The starting design is a nanobody, a single antibody variable domain, set against a hypervirulence associated protein TUDOR domain-containing protein from Agaricomycetes. Residues are numbered sequentially along each chain, not by an antibody scheme.

Target sequence, possibly one domain of the protein: MSSSHVKDKHSEPIRVGDTVASKARGGRQYGEVTDIVTTKEEAEEAGAKNPPKVLYEDQHGHLVSHNPGTVVHGEDPTK

Starting nanobody: QVQLVETGGGLVQPGGSLRLSCTASGFTGDIIASTWYRQAPGKQRELVAVIYAKKDRTNYTDSVRGRFTISRDNTKNMVYLQMNSLKPEDTAVYYCNVAYSGSWGQGTQVTVSS

All structures and effects on binding described here are a model's predictions, presumably reasonable but not measured.

The nanobody lies across the target strand that carries Glu32, Thr34 and Asp35. From its CDR2 loop, Tyr52 and Asn59 hydrogen bond to that strand and Val50 rests against it, while Lys54 and Arg57 reach a neighbouring acidic helix. In the framework, Leu47 meets target Glu32 and Thr34, and Thr61 meets Val16. Binder Thr35, Tyr37 and Asn97 hydrogen bond to target Glu57.

## Mutant 1: Arg57 to Val

Binder Arg57, in CDR2, forms salt bridges with target Asp35 and Glu45 and lies against Glu42 and Ala46. With Val in its place, the design is predicted to bind far more weakly, and the model cannot place it reliably. A short, neutral side chain presumably cannot link the acidic strand and helix.

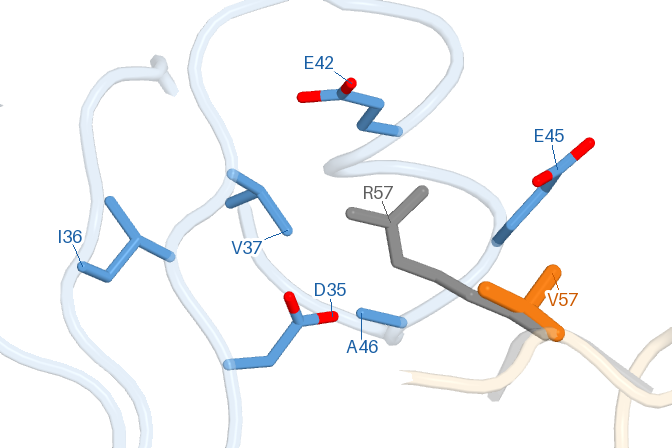
Binder Arg57 (gray) to Val (orange), with target residues including Asp35, Glu42 and Glu45 in blue. Dashes in these pictures mark polar contacts in a single prediction; the discussion ignores those that don't recur across predictions.

## Mutant 2: Val50 to Ile

Val50 of CDR2 rests on target Thr34, and Ile enlarges it by one carbon. The mutant scores below the starting design. Ile keeps the Thr34 contact and binder Tyr52 gains a hydrogen bond to Asp35, so the contacts do not explain the decline; space may be limited here.

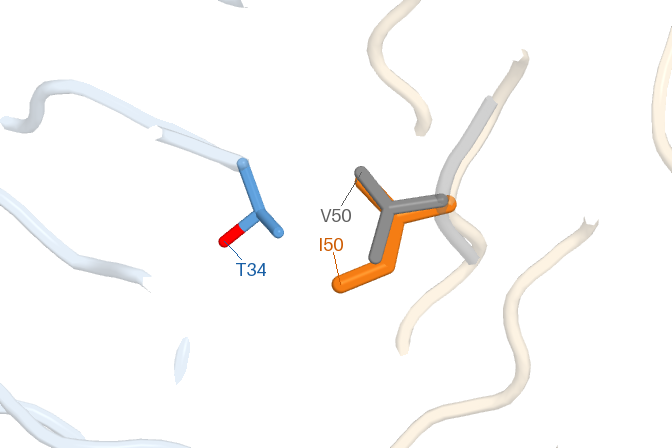
Val50 to Ile beside target Thr34.

## Mutant 3: Arg57 to Ser

Small, polar Ser replaces the arginine that pairs with target Asp35 and Glu45. The modelled interface deteriorates sharply, and no dependable binding position emerges. A hydroxyl can hydrogen bond to carboxylates, but Ser probably lacks both the reach and the charge needed.

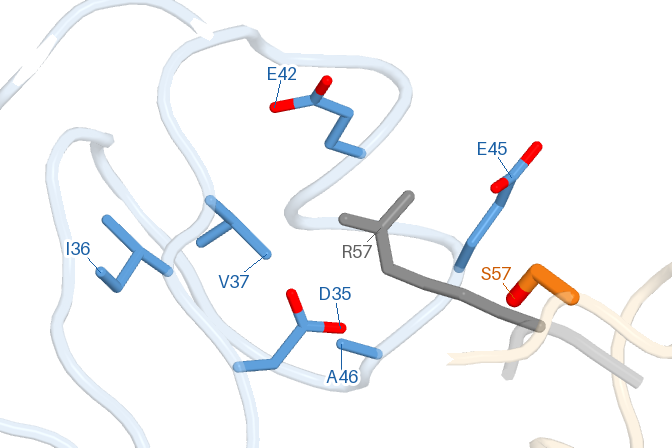
Arg57 to Ser near target Asp35, Glu42 and Glu45.

## Mutant 4: Ala33 to Leu

Ala33, in CDR1, only grazes target Leu63. Swapping it for Leu is predicted to strengthen binding, and this mutant becomes the running best. Leu33 reaches both Thr34 and Leu63. The added nonpolar contact seems to outweigh what is lost: the hydrogen bonds from binder Thr35 and Tyr37 to target Glu57, and the contact of binder Leu47 with Thr34.

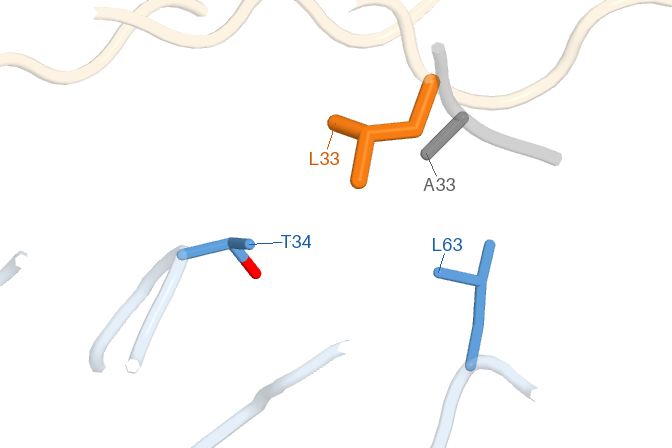
Ala33 to Leu with target Thr34 and Leu63.

## Mutant 5: Arg57 to Gly

In the Leu33 design, Arg57 still bridges target Asp35 and Glu45 and touches Glu42. The Gly mutant scores far below the running best. Its placement is uncertain, plausibly because nothing remains at this position to offset the clustered negative charges.

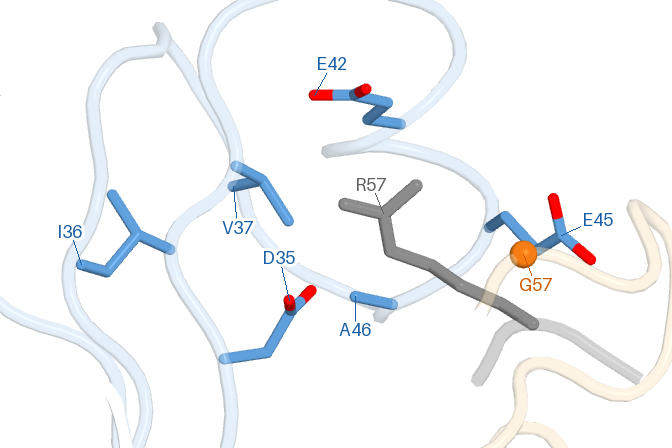
Arg57 to Gly facing target Asp35, Glu42 and Glu45.

## Mutant 6: Asn59 to Leu

Asn59 of CDR2 hydrogen bonds to target Asp35 and touches Val16. Leu, similar in size but nonpolar, is predicted to weaken binding greatly. It lies against Asp35 without bonding to it. Elsewhere, binder Tyr52 trades its hydrogen bond to Thr34 for one to Asp35, and Leu33 loses target Leu63, although Tyr37 regains Glu57. A bulky hydrocarbon beside the carboxylate may unsettle the surrounding fit.

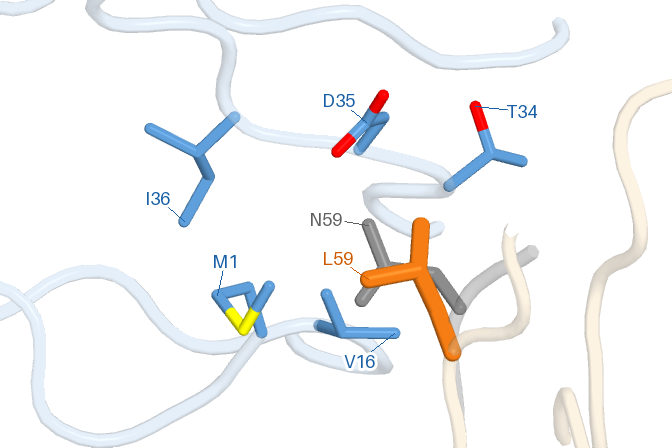
Asn59 to Leu near target Val16, Thr34 and Asp35.

## Mutant 7: Arg57 to Ile

Branched, hydrophobic Ile takes the place of the arginine held between target Asp35 and Glu45. Predicted binding is much weaker than for the running best, with no trustworthy arrangement of the complex. Nonpolar bulk appears to be a poor substitute for charge pairing.

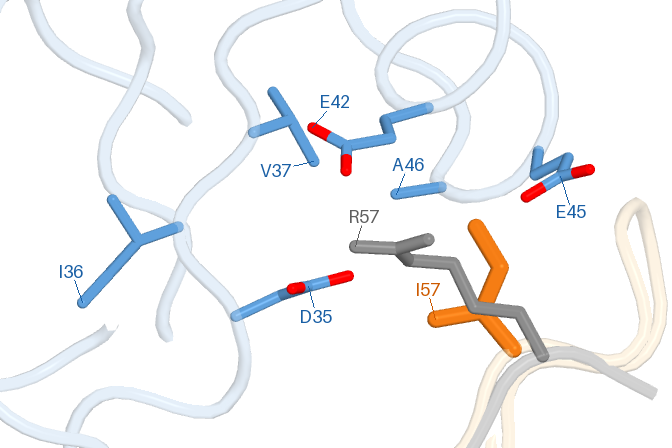
Arg57 to Ile, laid onto the earlier design's pose, near target Asp35, Glu42 and Glu45.

## Mutant 8: Arg57 to Trp

Trp offers a large ring and a hydrogen bond donor where Arg57 meets target Asp35, Glu42 and Glu45. This mutant scores far below the running best and cannot be positioned with confidence. Size and a neutral donor are apparently not enough for this acidic site.

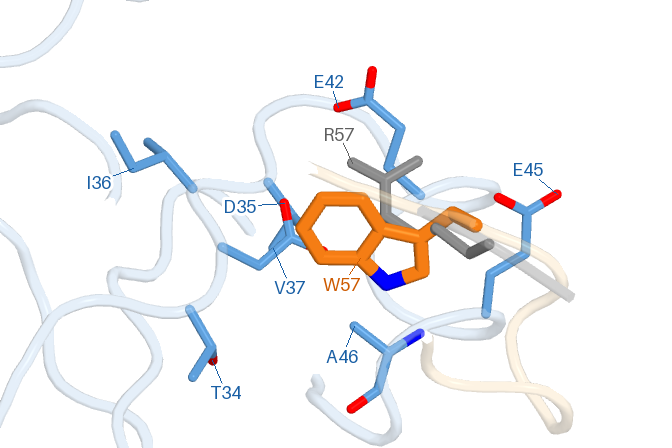
Arg57 to Trp, overlaid on the earlier design's pose, with target Asp35, Glu42 and Glu45.

## Mutant 9: Ile32 to Val

Ile32 of CDR1 leans on target Leu63, and Val shortens it by one carbon. The modelled interface improves, so Val32 joins Leu33 in the running best. Val keeps the Leu63 contact, while binder Tyr100 now touches Leu63 and hydrogen bonds to its backbone. The smaller residue may let CDR3 settle closer.

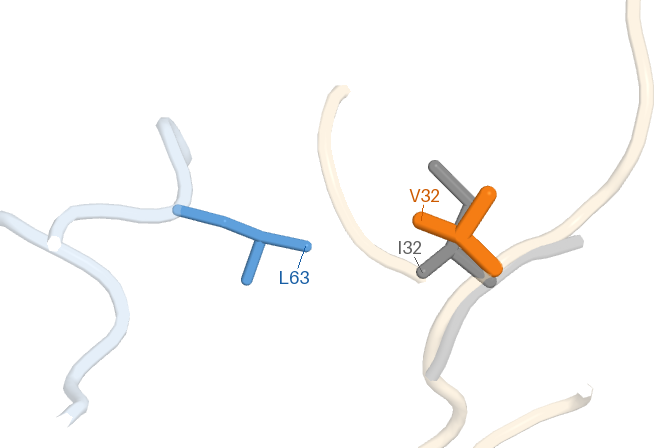
Ile32 to Val beside target Leu63.

## Mutant 10: Tyr100 to Gly

Tyr100, in CDR3, lies against target His62 and Leu63, hydrogen bonds to the Leu63 backbone, and makes a main-chain hydrogen bond with Gly61. With Gly here, the design is predicted to bind more tightly, and the swap is carried forward. Gly100 gives up those contacts for a hydrogen bond from its backbone to Glu57, and binder Lys54 leaves Glu45. Glycine's flexibility may suit the loop, though the contacts alone do not explain why this trade pays.

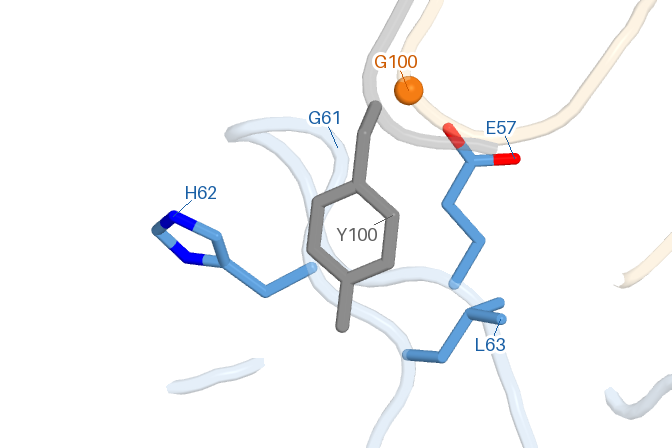
Tyr100 to Gly with target Glu57, Gly61, His62 and Leu63.

## Mutant 11: Tyr52 to Phe

Tyr52 of CDR2 hydrogen bonds to target Thr34 and nestles against Asp35, Ala46 and Leu55. Phe, which lacks only the hydroxyl, is predicted to weaken binding. The ring keeps its neighbours, but the hydrogen bond disappears, as does a contact between binder Leu47 and Thr34 that is present in the running best. The hydroxyl likely helps hold the nanobody on the strand.

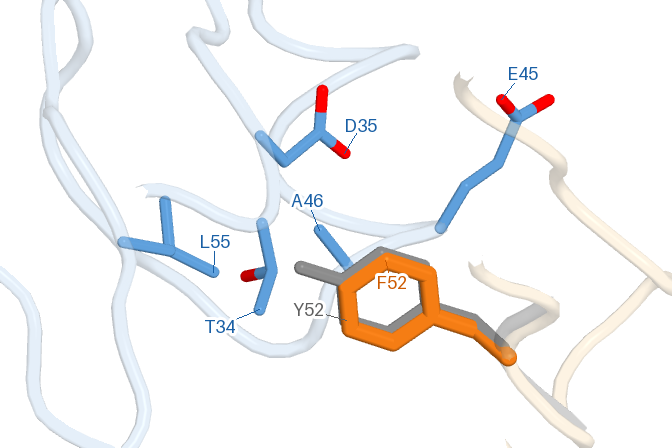
Tyr52 to Phe among target Thr34, Asp35, Ala46 and Leu55.

## Mutant 12: Arg57 to Gly

This swap recurs in a design that now carries Val32 and Gly100, where Arg57 still pairs with target Asp35 and Glu45. The modelled interface deteriorates severely, and the nanobody's position is again unresolved. The gains in CDR1 and CDR3 do not seem to make up for the missing salt bridges.

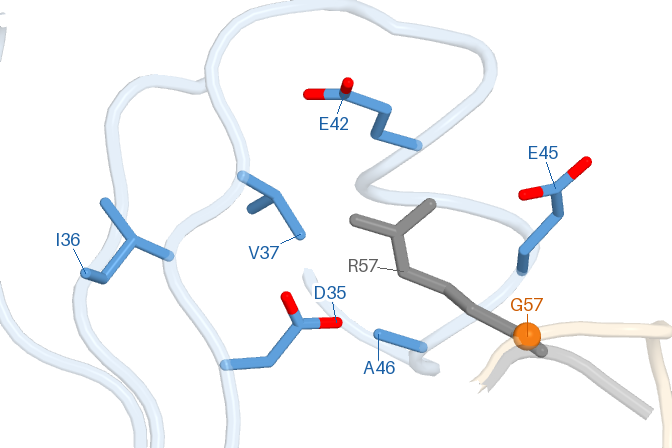
Arg57 to Gly, superposed on the earlier design's pose, near target Asp35, Glu42 and Glu45.

## Mutant 13: Lys54 to Pro

Lys54 of CDR2 now forms a salt bridge with Glu44 on the target helix. Replacing it with rigid, uncharged Pro leaves predicted binding about the same, and the running best stands. Pro makes no persistent target contact, suggesting that this salt bridge contributes little, perhaps because water competes for it.

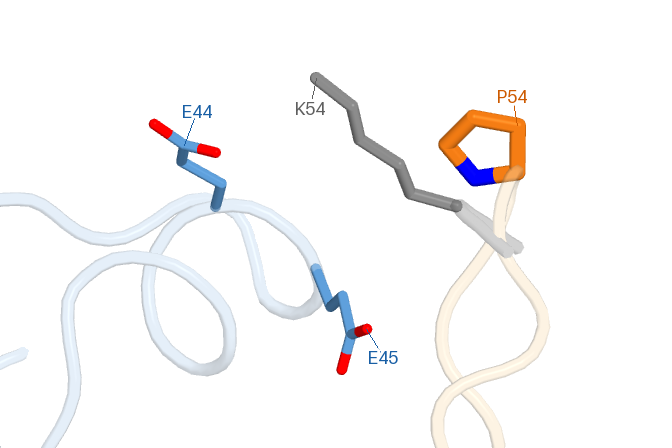
Lys54 to Pro near target Glu44 and Glu45.

## Mutant 14: Asn59 to Ala

Ala removes the amide of Asn59, the residue that hydrogen bonds to target Asp35 and touches Val16. The mutant scores level with the running best and is not adopted. Ala simply rests against Asp35. The hydrogen bond thus looks dispensable, and the trouble with Leu more likely came from its nonpolar bulk.

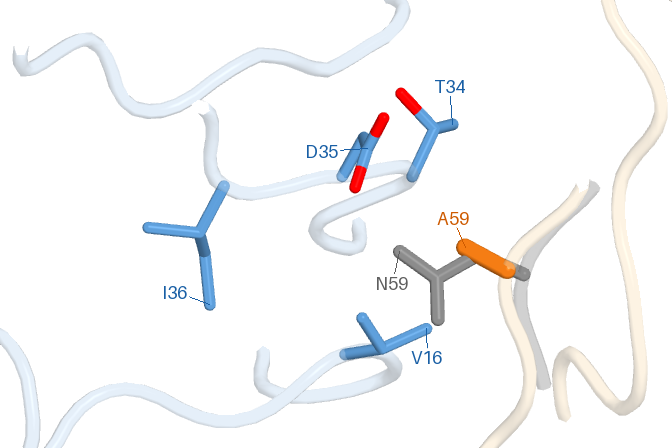
Asn59 to Ala with target Val16, Thr34 and Asp35.

## Mutant 15: Arg57 to Asn

Asn puts a short, neutral amide where Arg57 bridges target Asp35 and Glu45. The design is predicted to bind far more weakly. Asn only brushes Glu45; binder Tyr52 loses Ala46 and Leu55, and Leu47 loses Thr34, although Asn59 gains a hydrogen bond to the Thr34 backbone. The arginine may therefore also hold its neighbours in place.

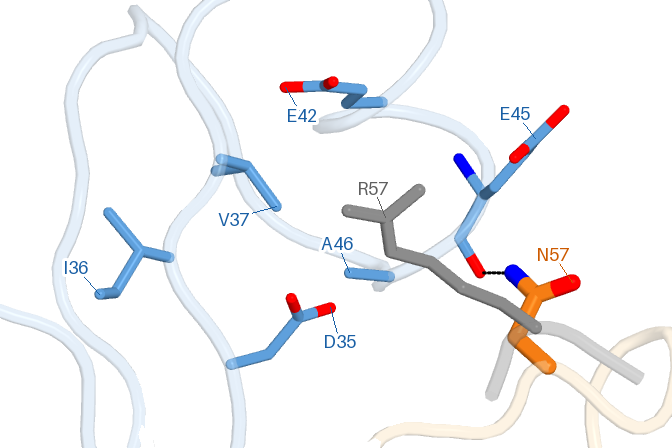
Arg57 to Asn facing target Asp35, Glu42 and Glu45.

## Mutant 16: Asn59 to Ser

Ser is a smaller polar alternative to Asn59, which sits by target Val16 and Asp35. The modelled interface is neither better nor worse overall, so Asn stays. Ser keeps the Val16 contact and hydrogen bonds to the Thr34 backbone instead of Asp35, while binder Leu33 loses Thr34. As with Ala, a compact side chain seems easily accommodated.

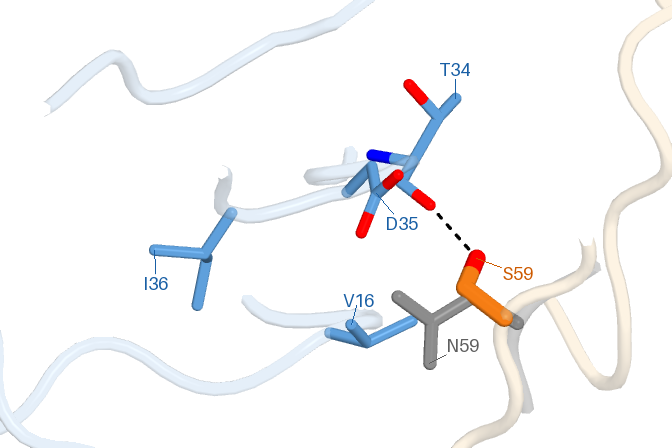
Asn59 to Ser beside target Val16, Thr34 and Asp35.

## Mutant 17: Lys54 to His

His places a mostly neutral ring where Lys54 pairs with target Glu44. Predicted binding is essentially unchanged, and the swap is not kept. His lies against Glu44 and Glu45 without a salt bridge, another sign that charge is optional here.

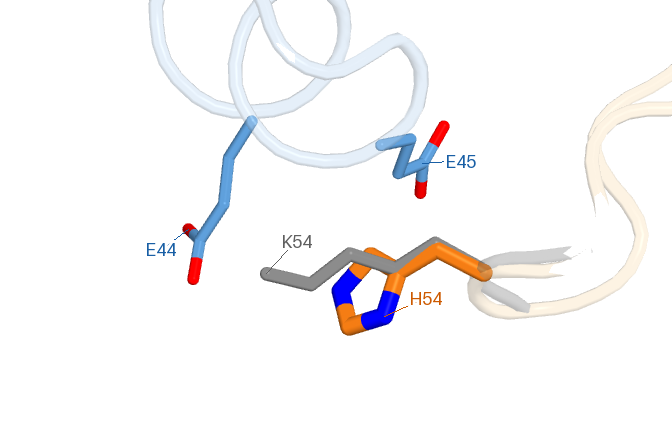
Lys54 to His with target Glu44 and Glu45.

## Mutant 18: Lys54 to Arg

Arg preserves the positive charge that Lys54 presents to target Glu44. This mutant scores about the same as the running best, which retains Lys. Arg hydrogen bonds to the Glu44 backbone instead of forming the salt bridge, consistent with a tolerant position at the edge of the interface.

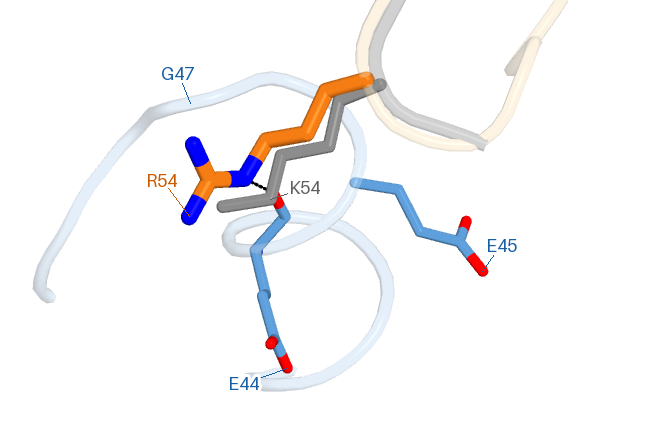
Lys54 to Arg near target Glu44, Glu45 and Gly47.

## Mutant 19: Val50 to Leu

Leu lengthens Val50, which sits on target Thr34, and moves its branch point outward. The swap is predicted to weaken binding. The nanobody shifts: Leu50 meets Asp35 instead, binder Val32 and Leu33 both lose target Leu63, and Leu33 also loses Thr34. New contacts from Val32 to Ala46 and from Tyr52 to Asp35 and Glu45 do not compensate. Taken with Ile, this suggests little room for anything larger than Val.

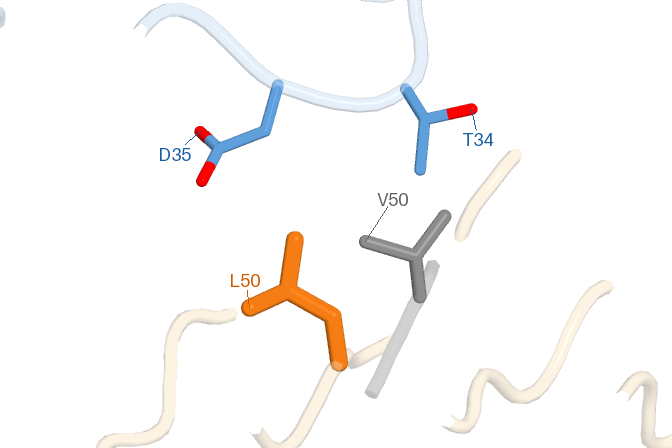
Val50 to Leu beside target Thr34 and Asp35.

## The resulting design

The best design overall is mutant 10, which combines Ala33 to Leu, Ile32 to Val and Tyr100 to Gly. It scores far above the starting design, and its interface is predicted with confidence.

Final nanobody: QVQLVETGGGLVQPGGSLRLSCTASGFTGDIVLSTWYRQAPGKQRELVAVIYAKKDRTNYTDSVRGRFTISRDNTKNMVYLQMNSLKPEDTAVYYCNVAGSGSWGQGTQVTVSS

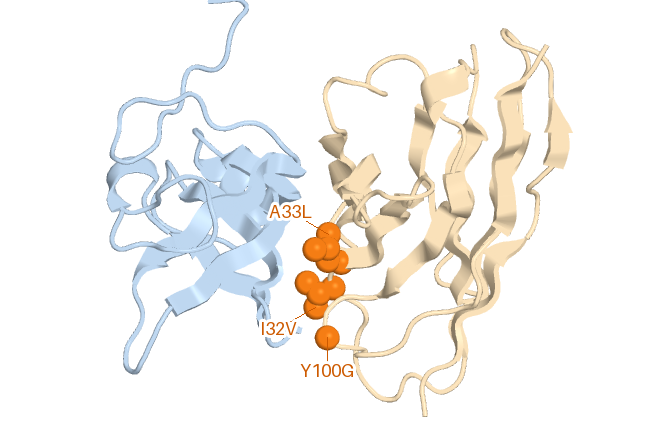
The whole final complex, with the target pale blue, the binder pale orange and the side chains that differ from the start as orange spheres.

## What the target wants from a binder

The predictions favor, above all, Arg at binder position 57, where a long, positive side chain can join target Asp35 to Glu45. Every replacement tried is predicted to bind far more weakly, though all were uncharged and Lys is untested. Beside it, they favor Tyr52, with both its ring and its hydroxyl, and a compact Val50 over target Thr34.

Around target Leu63, they favor fitted nonpolar contact: Leu rather than Ala at binder position 33, and Val rather than Ile at 32. At 100 they prefer Gly, whose backbone reaches target Glu57, to Tyr. Binder Leu47 on target Glu32 and Thr34, and Asp62 paired with target Arg15, extend the modelled interface, but neither was varied.

Position 54 tolerates Lys, Arg, His or Pro, and position 59 accepts Asn, Ser or Ala. The changes the predictions argue against are removing the charge at 57, dropping the hydroxyl at 52, enlarging 50, and placing a bulky nonpolar residue at 59, next to target Asp35.